Interviewer: The target is a YueH-like family protein from Staphylococcus, and the binder is a nanobody.

The target sequence is: MIVKQLIIHHETVNVYLYKNKEKNHLLIAIPDVFWSFEISLATHINKINDELMMQLFTFNNEQDASTIASKLTGWIADNLKGDL

The starting nanobody is: EVQLVESGGGVVQPGGSLRLSCAASGFTFSSYAMYWYRQAAGIERELIASIKGDGGTAYVKSVKGRFTISRDNSENTMYLQMNSLRAEDTGLYYCAKAAYPPELARRLKRATIDYWGQGTLVTVSS

Predicted structure:
Amino acid sequence: MIVKQLIIHHETVNVYLYKNKEKNHLLIAIPDVFWSFEISLATHINKINDELMMQLFTFNNEQDASTIASKLTGWIADNLKGDL
Amino acid sequence: EVQLVESGGGVVQPGGSLRLSCAASGFTFSSYAMYWYRQAAGIERELIASIKGDGGTAYVKSVKGRFTISRDNSENTMYLQMNSLRAEDTGLYYCAKAAYPPELARRLKRATIDYWGQGTLVTVSS
């Protein structure tokens, strides 16, 4: 499990990234904003980014949702996507 | 009964334009966020654009700058203006209704869909 930090609505929050190796699924949790997200890691990285952005858009403006999604996607690509 | 009926699909050359419509009935249209999804053959349905009840819009990267989502609350209709069309834009286009009003959707932090249209086919042939 990997723990990172983001700024959301001017507050530093912990971001928990977990890979379920048996299912090849990603779980992201941000408890301070009561948000979680789960997706198959077989999903292409650009589609993961798009799905993250659109879910984050429910409680953020487009610019913030896009920025947060890009940071999350970067951490996923660097740490969790298969042998990459 | 909630109904969503898409129209405006067709065959178009690469670089061309189309405008899709989604006629909505059976709910208070102006109160709900609305979405466009698309589905290419052999691929699961993907969200491409959303429009909130407060007027905010969002687009996935592959369509941003080319597609514009809009709504006319007096006609209970949502639109998708598609410009600079490419072969990869070929697919069945669905309108979709958010399950919750914007305030509740913000508290739940989830883009949940409760109703779908039947889809309108867009073919971009080279």

Where do they meet?

Designer: Every structure and binding outcome here comes from computation, and none is measured. Numbering is sequential along each chain, with no antibody scheme. The site is largely helical, including target Met54, Phe57 and Phe59, with Trp35 on a nearby strand. The binder's CDR2 loop and framework cover Met54, Phe57 and Glu62, while CDR3 reaches Val33, Trp35, Gln55 and Phe59. We compare each design with the best so far, the reference, beginning with the starting nanobody.

Interviewer: What does T57L do in CDR2?

Designer: It ranks about the same, so Thr57 stays. Threonine and leucine both just graze target Phe57 and Glu62, so the extra hydrophobic surface seems to find little use. Binder Tyr59 also loses its backbone hydrogen bond to Glu62.

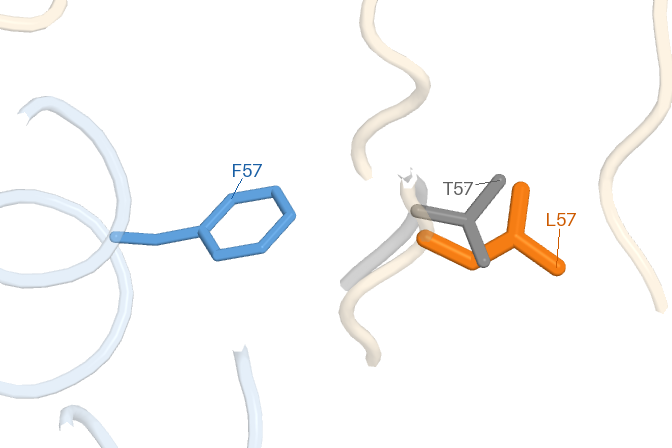
T57L beside target Phe57, with the old side chain gray, the new one orange and the target blue. Each close-up shows one of several predicted models, with close polar atoms joined by dashes; the text goes by what most predictions agree on, which may be fewer bonds.

Interviewer: And K52W, in the same loop?

Designer: That design is predicted to bind far worse. Binder Lys52 lies against target Phe57 and donates a hydrogen bond to its backbone. With tryptophan, no reliable arrangement of the complex emerges. A rigid double ring probably cannot reproduce lysine's flexible reach and polar tip.

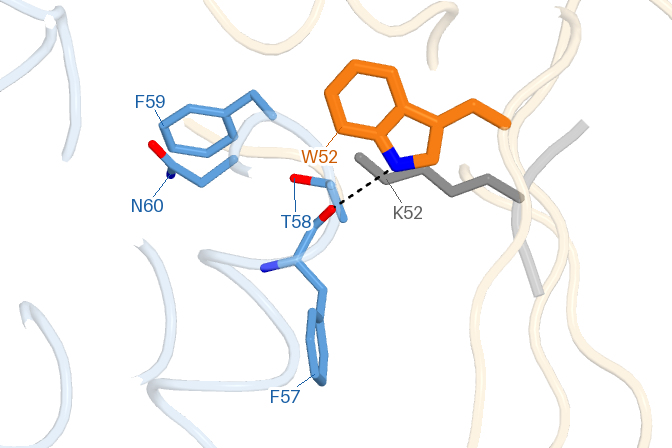
K52W with target Phe57, Thr58, Phe59 and Asn60.

Interviewer: What about K52F?

Designer: It also ranks far worse, and the binder's placement is uncertain. Phenylalanine could in principle stack on target Phe57, but its side chain cannot donate the hydrogen bond that lysine does. Lys52 stays.

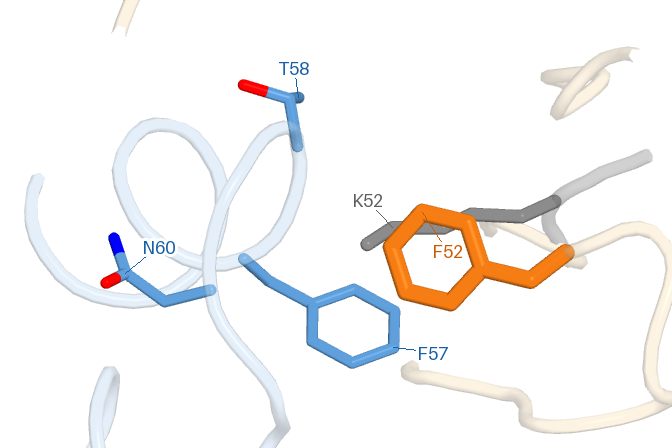
K52F with target Phe57, Thr58 and Asn60.

Interviewer: How does A58K fare?

Designer: The modelled interface deteriorates sharply, leaving no dependable pose. In the reference, CDR2's Ala58 nestles against target Met54, Phe57 and Glu62. I infer that this partly hydrophobic spot has no room for a long, charged side chain, despite the nearby glutamate.

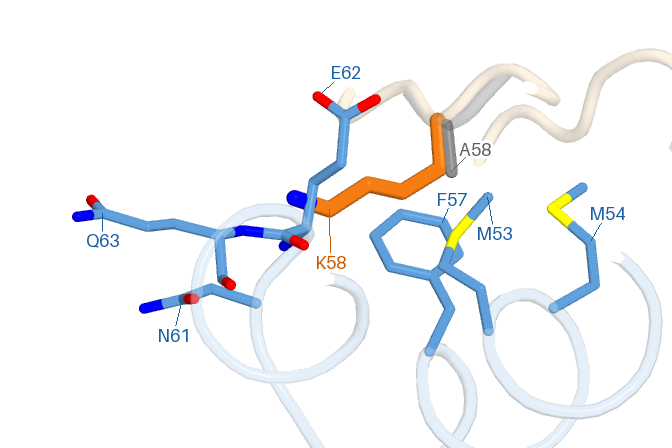
A58K laid onto the earlier design's pose, near target Met53, Met54, Phe57 and Glu62.

Interviewer: What happens with G56S and T112D together?

Designer: The pair ranks better, and this design becomes the reference. The contacts don't explain why. Binder position 56 in CDR2 only brushes target Phe57 either way, and position 112 in CDR3 has no lasting target contact before or after. Binder Tyr59 and Ala111 even lose their backbone hydrogen bonds to target Glu62 and Gln55, respectively. Neither change can be credited alone.

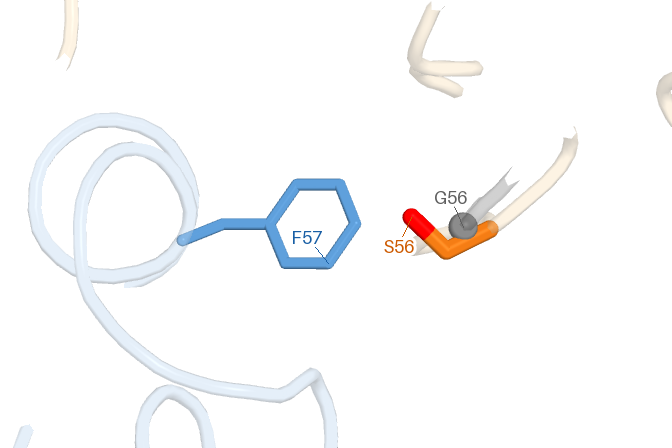
G56S beside target Phe57.

Interviewer: What does R106Y do in CDR3?

Designer: It is predicted to improve binding and is carried forward. Arginine and tyrosine both rest against target Phe59, so the partner is unchanged. Tyrosine's aromatic ring may suit that hydrophobic surface better than a flexible, charged arginine.

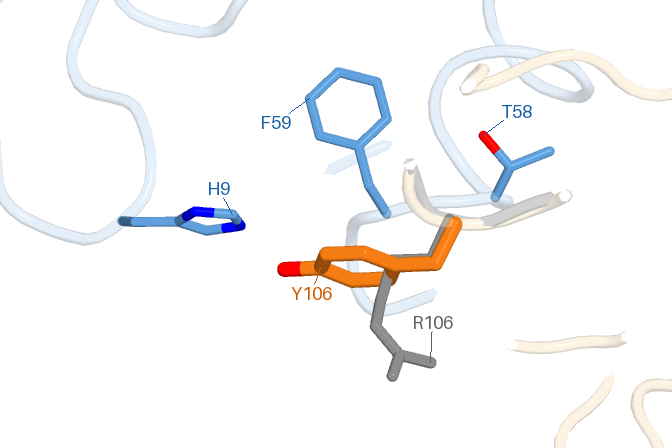
R106Y with target His9, Thr58 and Phe59.

Interviewer: And K52V combined with R110S?

Designer: That ranks far worse, with no trustworthy placement of the binder. In the current reference, binder Lys52 contacts target Phe57 and hydrogen-bonds to the backbones of both Phe57 and Asn60, while CDR3's Arg110 only skims target Thr58. Valine is short and has no side-chain donor, making it the likelier cause, though the two changes aren't separated.

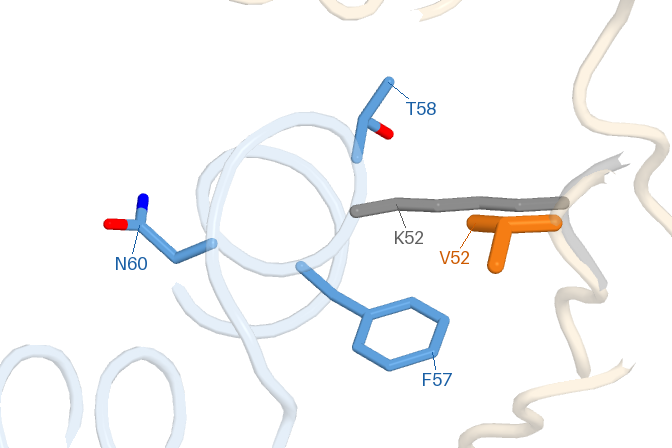
K52V with target Phe57, Thr58 and Asn60.

Interviewer: How about K109Q in CDR3?

Designer: It is predicted to bind worse. Binder Lys109 lies against target Trp35 and Phe59. Glutamine keeps Phe59 and picks up Val33 and Phe34, but leaves Trp35. Binder Lys52 and Ala111 also gain contact with target Thr58, without rescuing the design. Lysine's long chain and positive charge may simply suit those aromatic rings better.

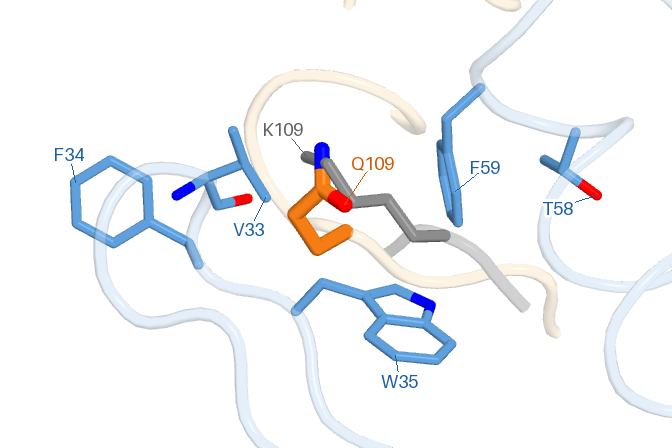
K109Q with target Val33, Phe34, Trp35 and Phe59.

Interviewer: Back in CDR2, what does Y59W give?

Designer: The modelled interface deteriorates. Binder Tyr59 lightly touches target Met53 and Met54, and tryptophan retains only the glancing contact with Met53. The salt bridge from framework Lys64 to target Glu62 also disappears, so the larger ring may act indirectly, by shifting its neighbours.

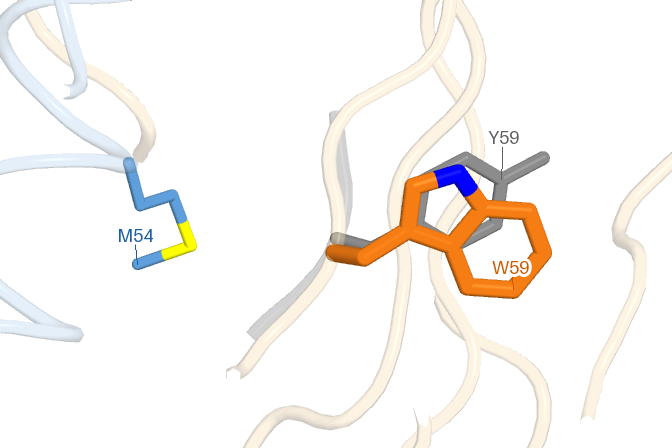
Y59W beside target Met54.

Interviewer: Where does K109I rank?

Designer: Worse than the reference. Isoleucine settles against target Ser36, giving up lysine's contacts with Trp35 and Phe59. Being hydrophobic is apparently not enough here, and a shorter, branched side chain may be unable to span both rings.

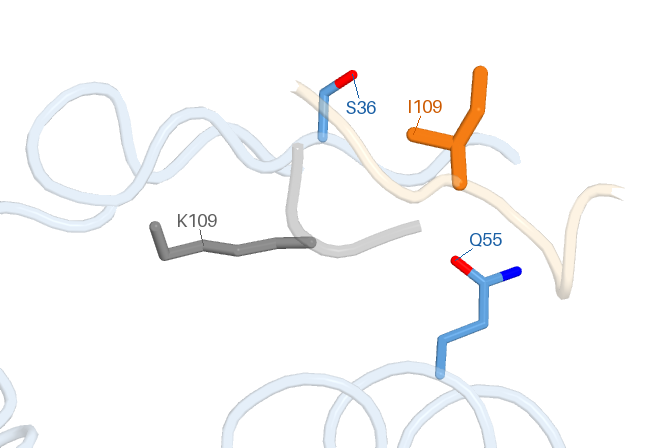
K109I with target Ser36 and Gln55, the old binder laid onto the new pose.

Interviewer: And A105K, also in CDR3?

Designer: That change is predicted to impair binding. Binder Ala105 just reaches target Thr58, whereas lysine finds no stable partner. Although binder Lys52 gains contact with Thr58, binder Tyr106 comes away from target Phe59. Disturbing that aromatic pairing is a plausible cost.

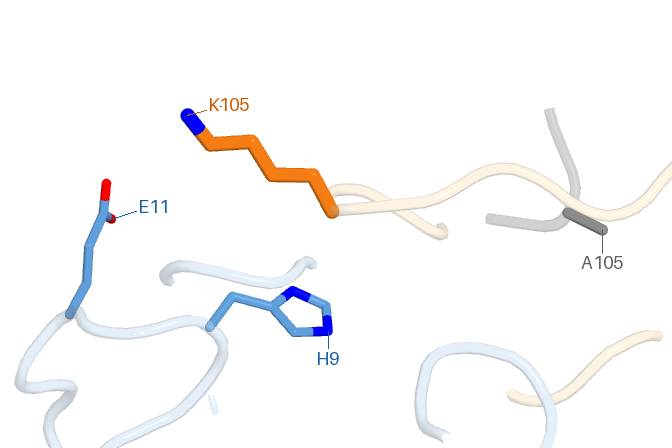
A105K with target His9 and Glu11, the old binder laid onto the new pose.

Interviewer: What does K52F do on the current reference?

Designer: It ranks far worse here too, and again the pose is unresolved. The ring cannot replace lysine's hydrogen bonds to the backbone of target Phe57 and Asn60. The same result in both backgrounds suggests a local requirement.

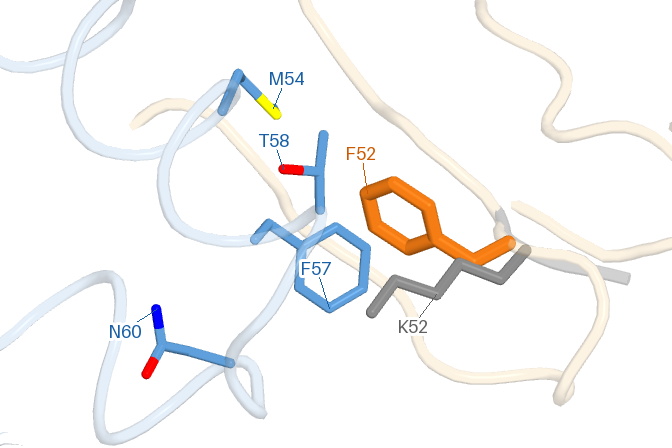
K52F laid onto the earlier design's pose, near target Met54, Phe57, Thr58 and Asn60.

Interviewer: How does Y106H compare?

Designer: It is predicted to bind worse, although histidine still sits against target Phe59. Since tyrosine outranks both arginine and histidine, I infer that a broad, neutral aromatic face fits best. Histidine's ring is smaller and more polar.

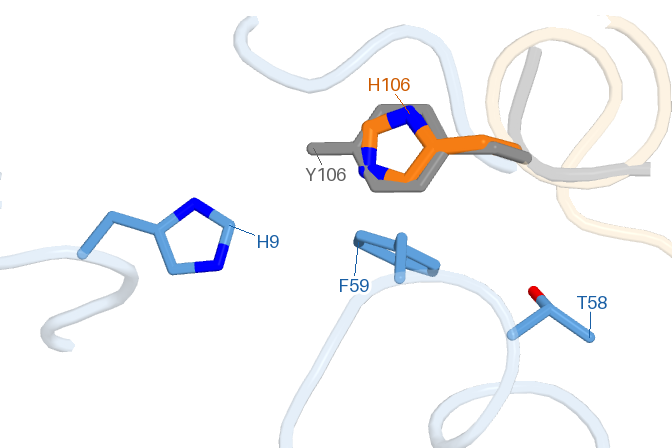
Y106H with target His9, Thr58 and Phe59.

Interviewer: What about S56Y?

Designer: The design ranks worse, so Ser56 stays. Tyrosine, like serine, makes only marginal contact with target Phe57. The backbone hydrogen bonds from binder Tyr59 to target Glu62 and binder Ala111 to target Gln55 return, so the contacts don't account for the drop.

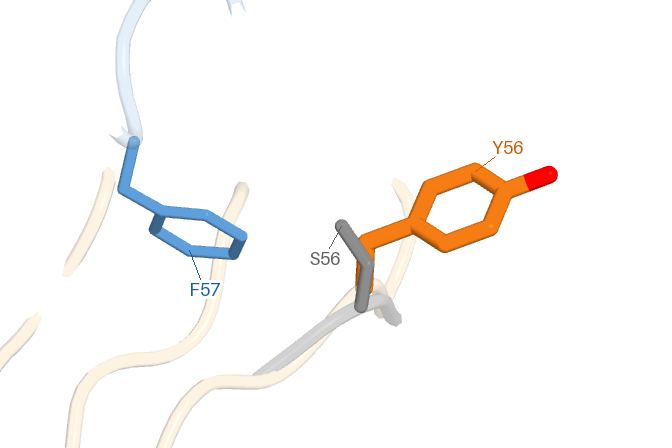
S56Y beside target Phe57.

Interviewer: And T57K together with K109G?

Designer: Together they are predicted to impair binding. Binder position 57 still only grazes target Phe57 and Glu62. Glycine at binder position 109 loses the packing against target Trp35 and Phe59, leaving faint contact with Phe34 and Phe59, while binder Lys52 and Ala111 gain contact with target Thr58. Removing the Lys109 side chain is the likelier cause, but this pair cannot establish that.

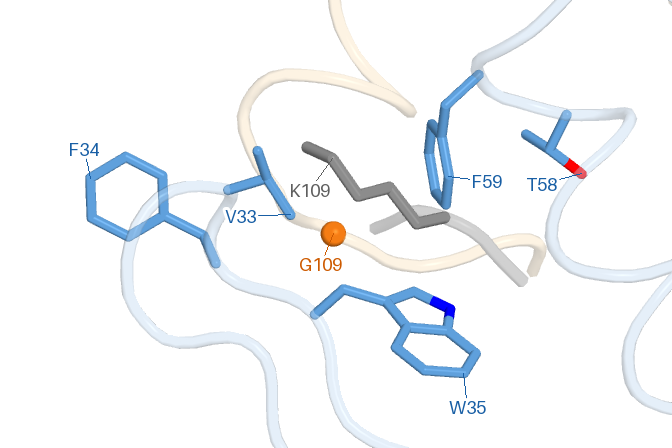
K109G with target Val33, Phe34, Trp35 and Phe59.

Interviewer: What does A111I do in CDR3?

Designer: The modelled interface improves greatly, and this design becomes the reference. Binder Ala111 scarcely reaches target Met54, Gln55 and Thr58. Isoleucine fits against Met54 and Gln55 and makes a backbone hydrogen bond to Gln55. Binder Lys109 also gains a backbone hydrogen bond to target Trp35. The larger hydrophobic side chain probably fills space that alanine leaves empty, and may steady the loop.

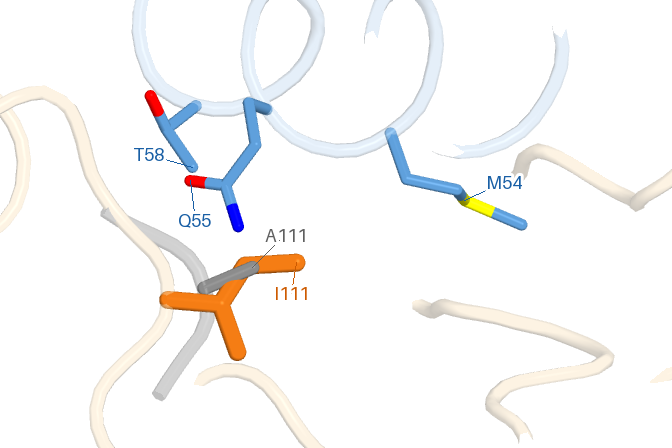
A111I with target Met54, Gln55 and Thr58.

Interviewer: How do S56G and K109G fare together?

Designer: They rank worse. Binder position 56 stays at the fringe of target Phe57. Binder Gly109 keeps the backbone hydrogen bond to target Trp35 but loses the packing against Trp35 and Phe59. That suggests the lysine side chain contributes beyond its backbone, though losing Ser56 may also matter.

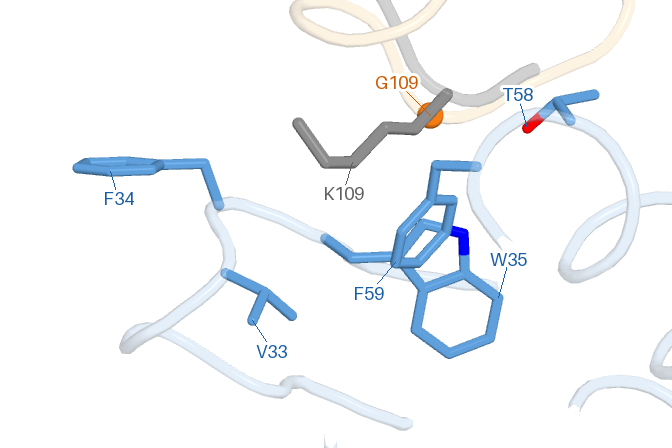
K109G with target Val33, Phe34, Trp35, Thr58 and Phe59.

Interviewer: And S50F in CDR2?

Designer: Predicted binding is essentially unchanged, so Ser50 stays. Serine already contacts target Phe57, and phenylalanine extends to Met54 and Thr58 as well. The ring evidently fits, but the contacts don't show why it brings no benefit.

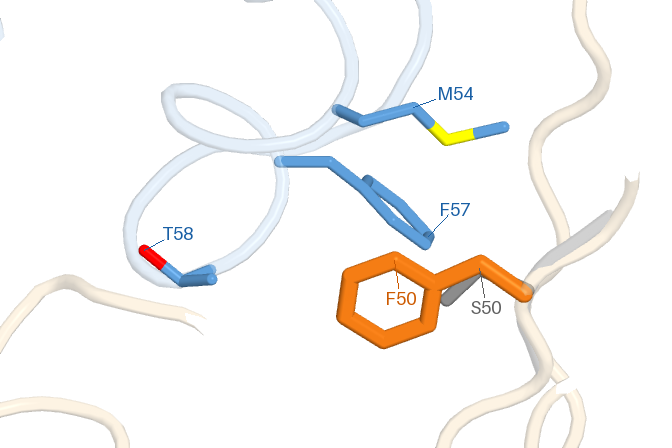
S50F with target Met54, Phe57 and Thr58.

Interviewer: Which design is best overall?

Designer: The one carrying G56S, R106Y, A111I and T112D. It ranks far better than the starting nanobody, and its interface is predicted with confidence.

Its sequence is: EVQLVESGGGVVQPGGSLRLSCAASGFTFSSYAMYWYRQAAGIERELIASIKGDGSTAYVKSVKGRFTISRDNSENTMYLQMNSLRAEDTGLYYCAKAAYPPELAYRLKRIDIDYWGQGTLVTVSS

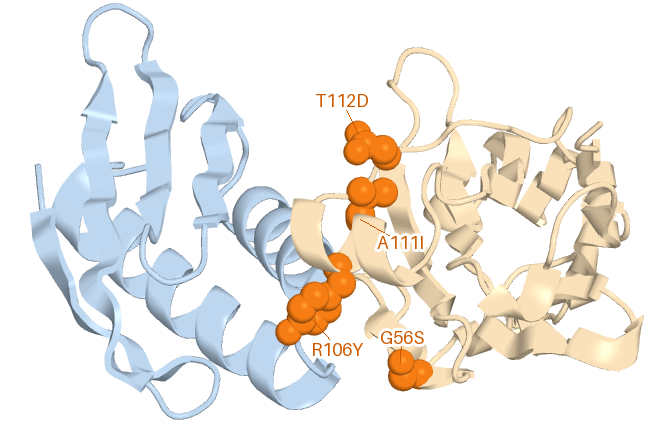
The whole final complex, with the target pale blue, the binder pale orange and the side chains that differ from the start as orange spheres.

Interviewer: So what does this target want from a binder?

Designer: In CDR3, the predictions favor a branched hydrophobic residue, Ile111, against target Met54 and Gln55, and a broad aromatic ring, Tyr106, against target Phe59. They also favor the long side chain of binder Lys109 across target Trp35 and Phe59.

In CDR2, they favor a flexible hydrogen-bond donor, Lys52, reaching the backbone of target Phe57 and Asn60, and a small Ala58 against target Met53, Met54 and Phe57. The framework completes the modelled interface, with Leu47 on target Met54, Val60 and Lys61 at target Asp50, and Lys64 paired with target Glu62, though no design varies those positions. Binder Ser56 and Asp112 are favored as a pair, for unclear reasons.

Above all, the predictions argue against replacing binder Lys52 with a hydrophobic residue or putting lysine at position 58. They also disfavor shortening Lys109, histidine at 106, and the bulkier residues tried at the peripheral positions 56, 59 and 105. Added bulk helps predicted binding at position 111 and makes little difference at 50, so extra contact alone is a poor guide: the side chain has to suit the patch of target it faces.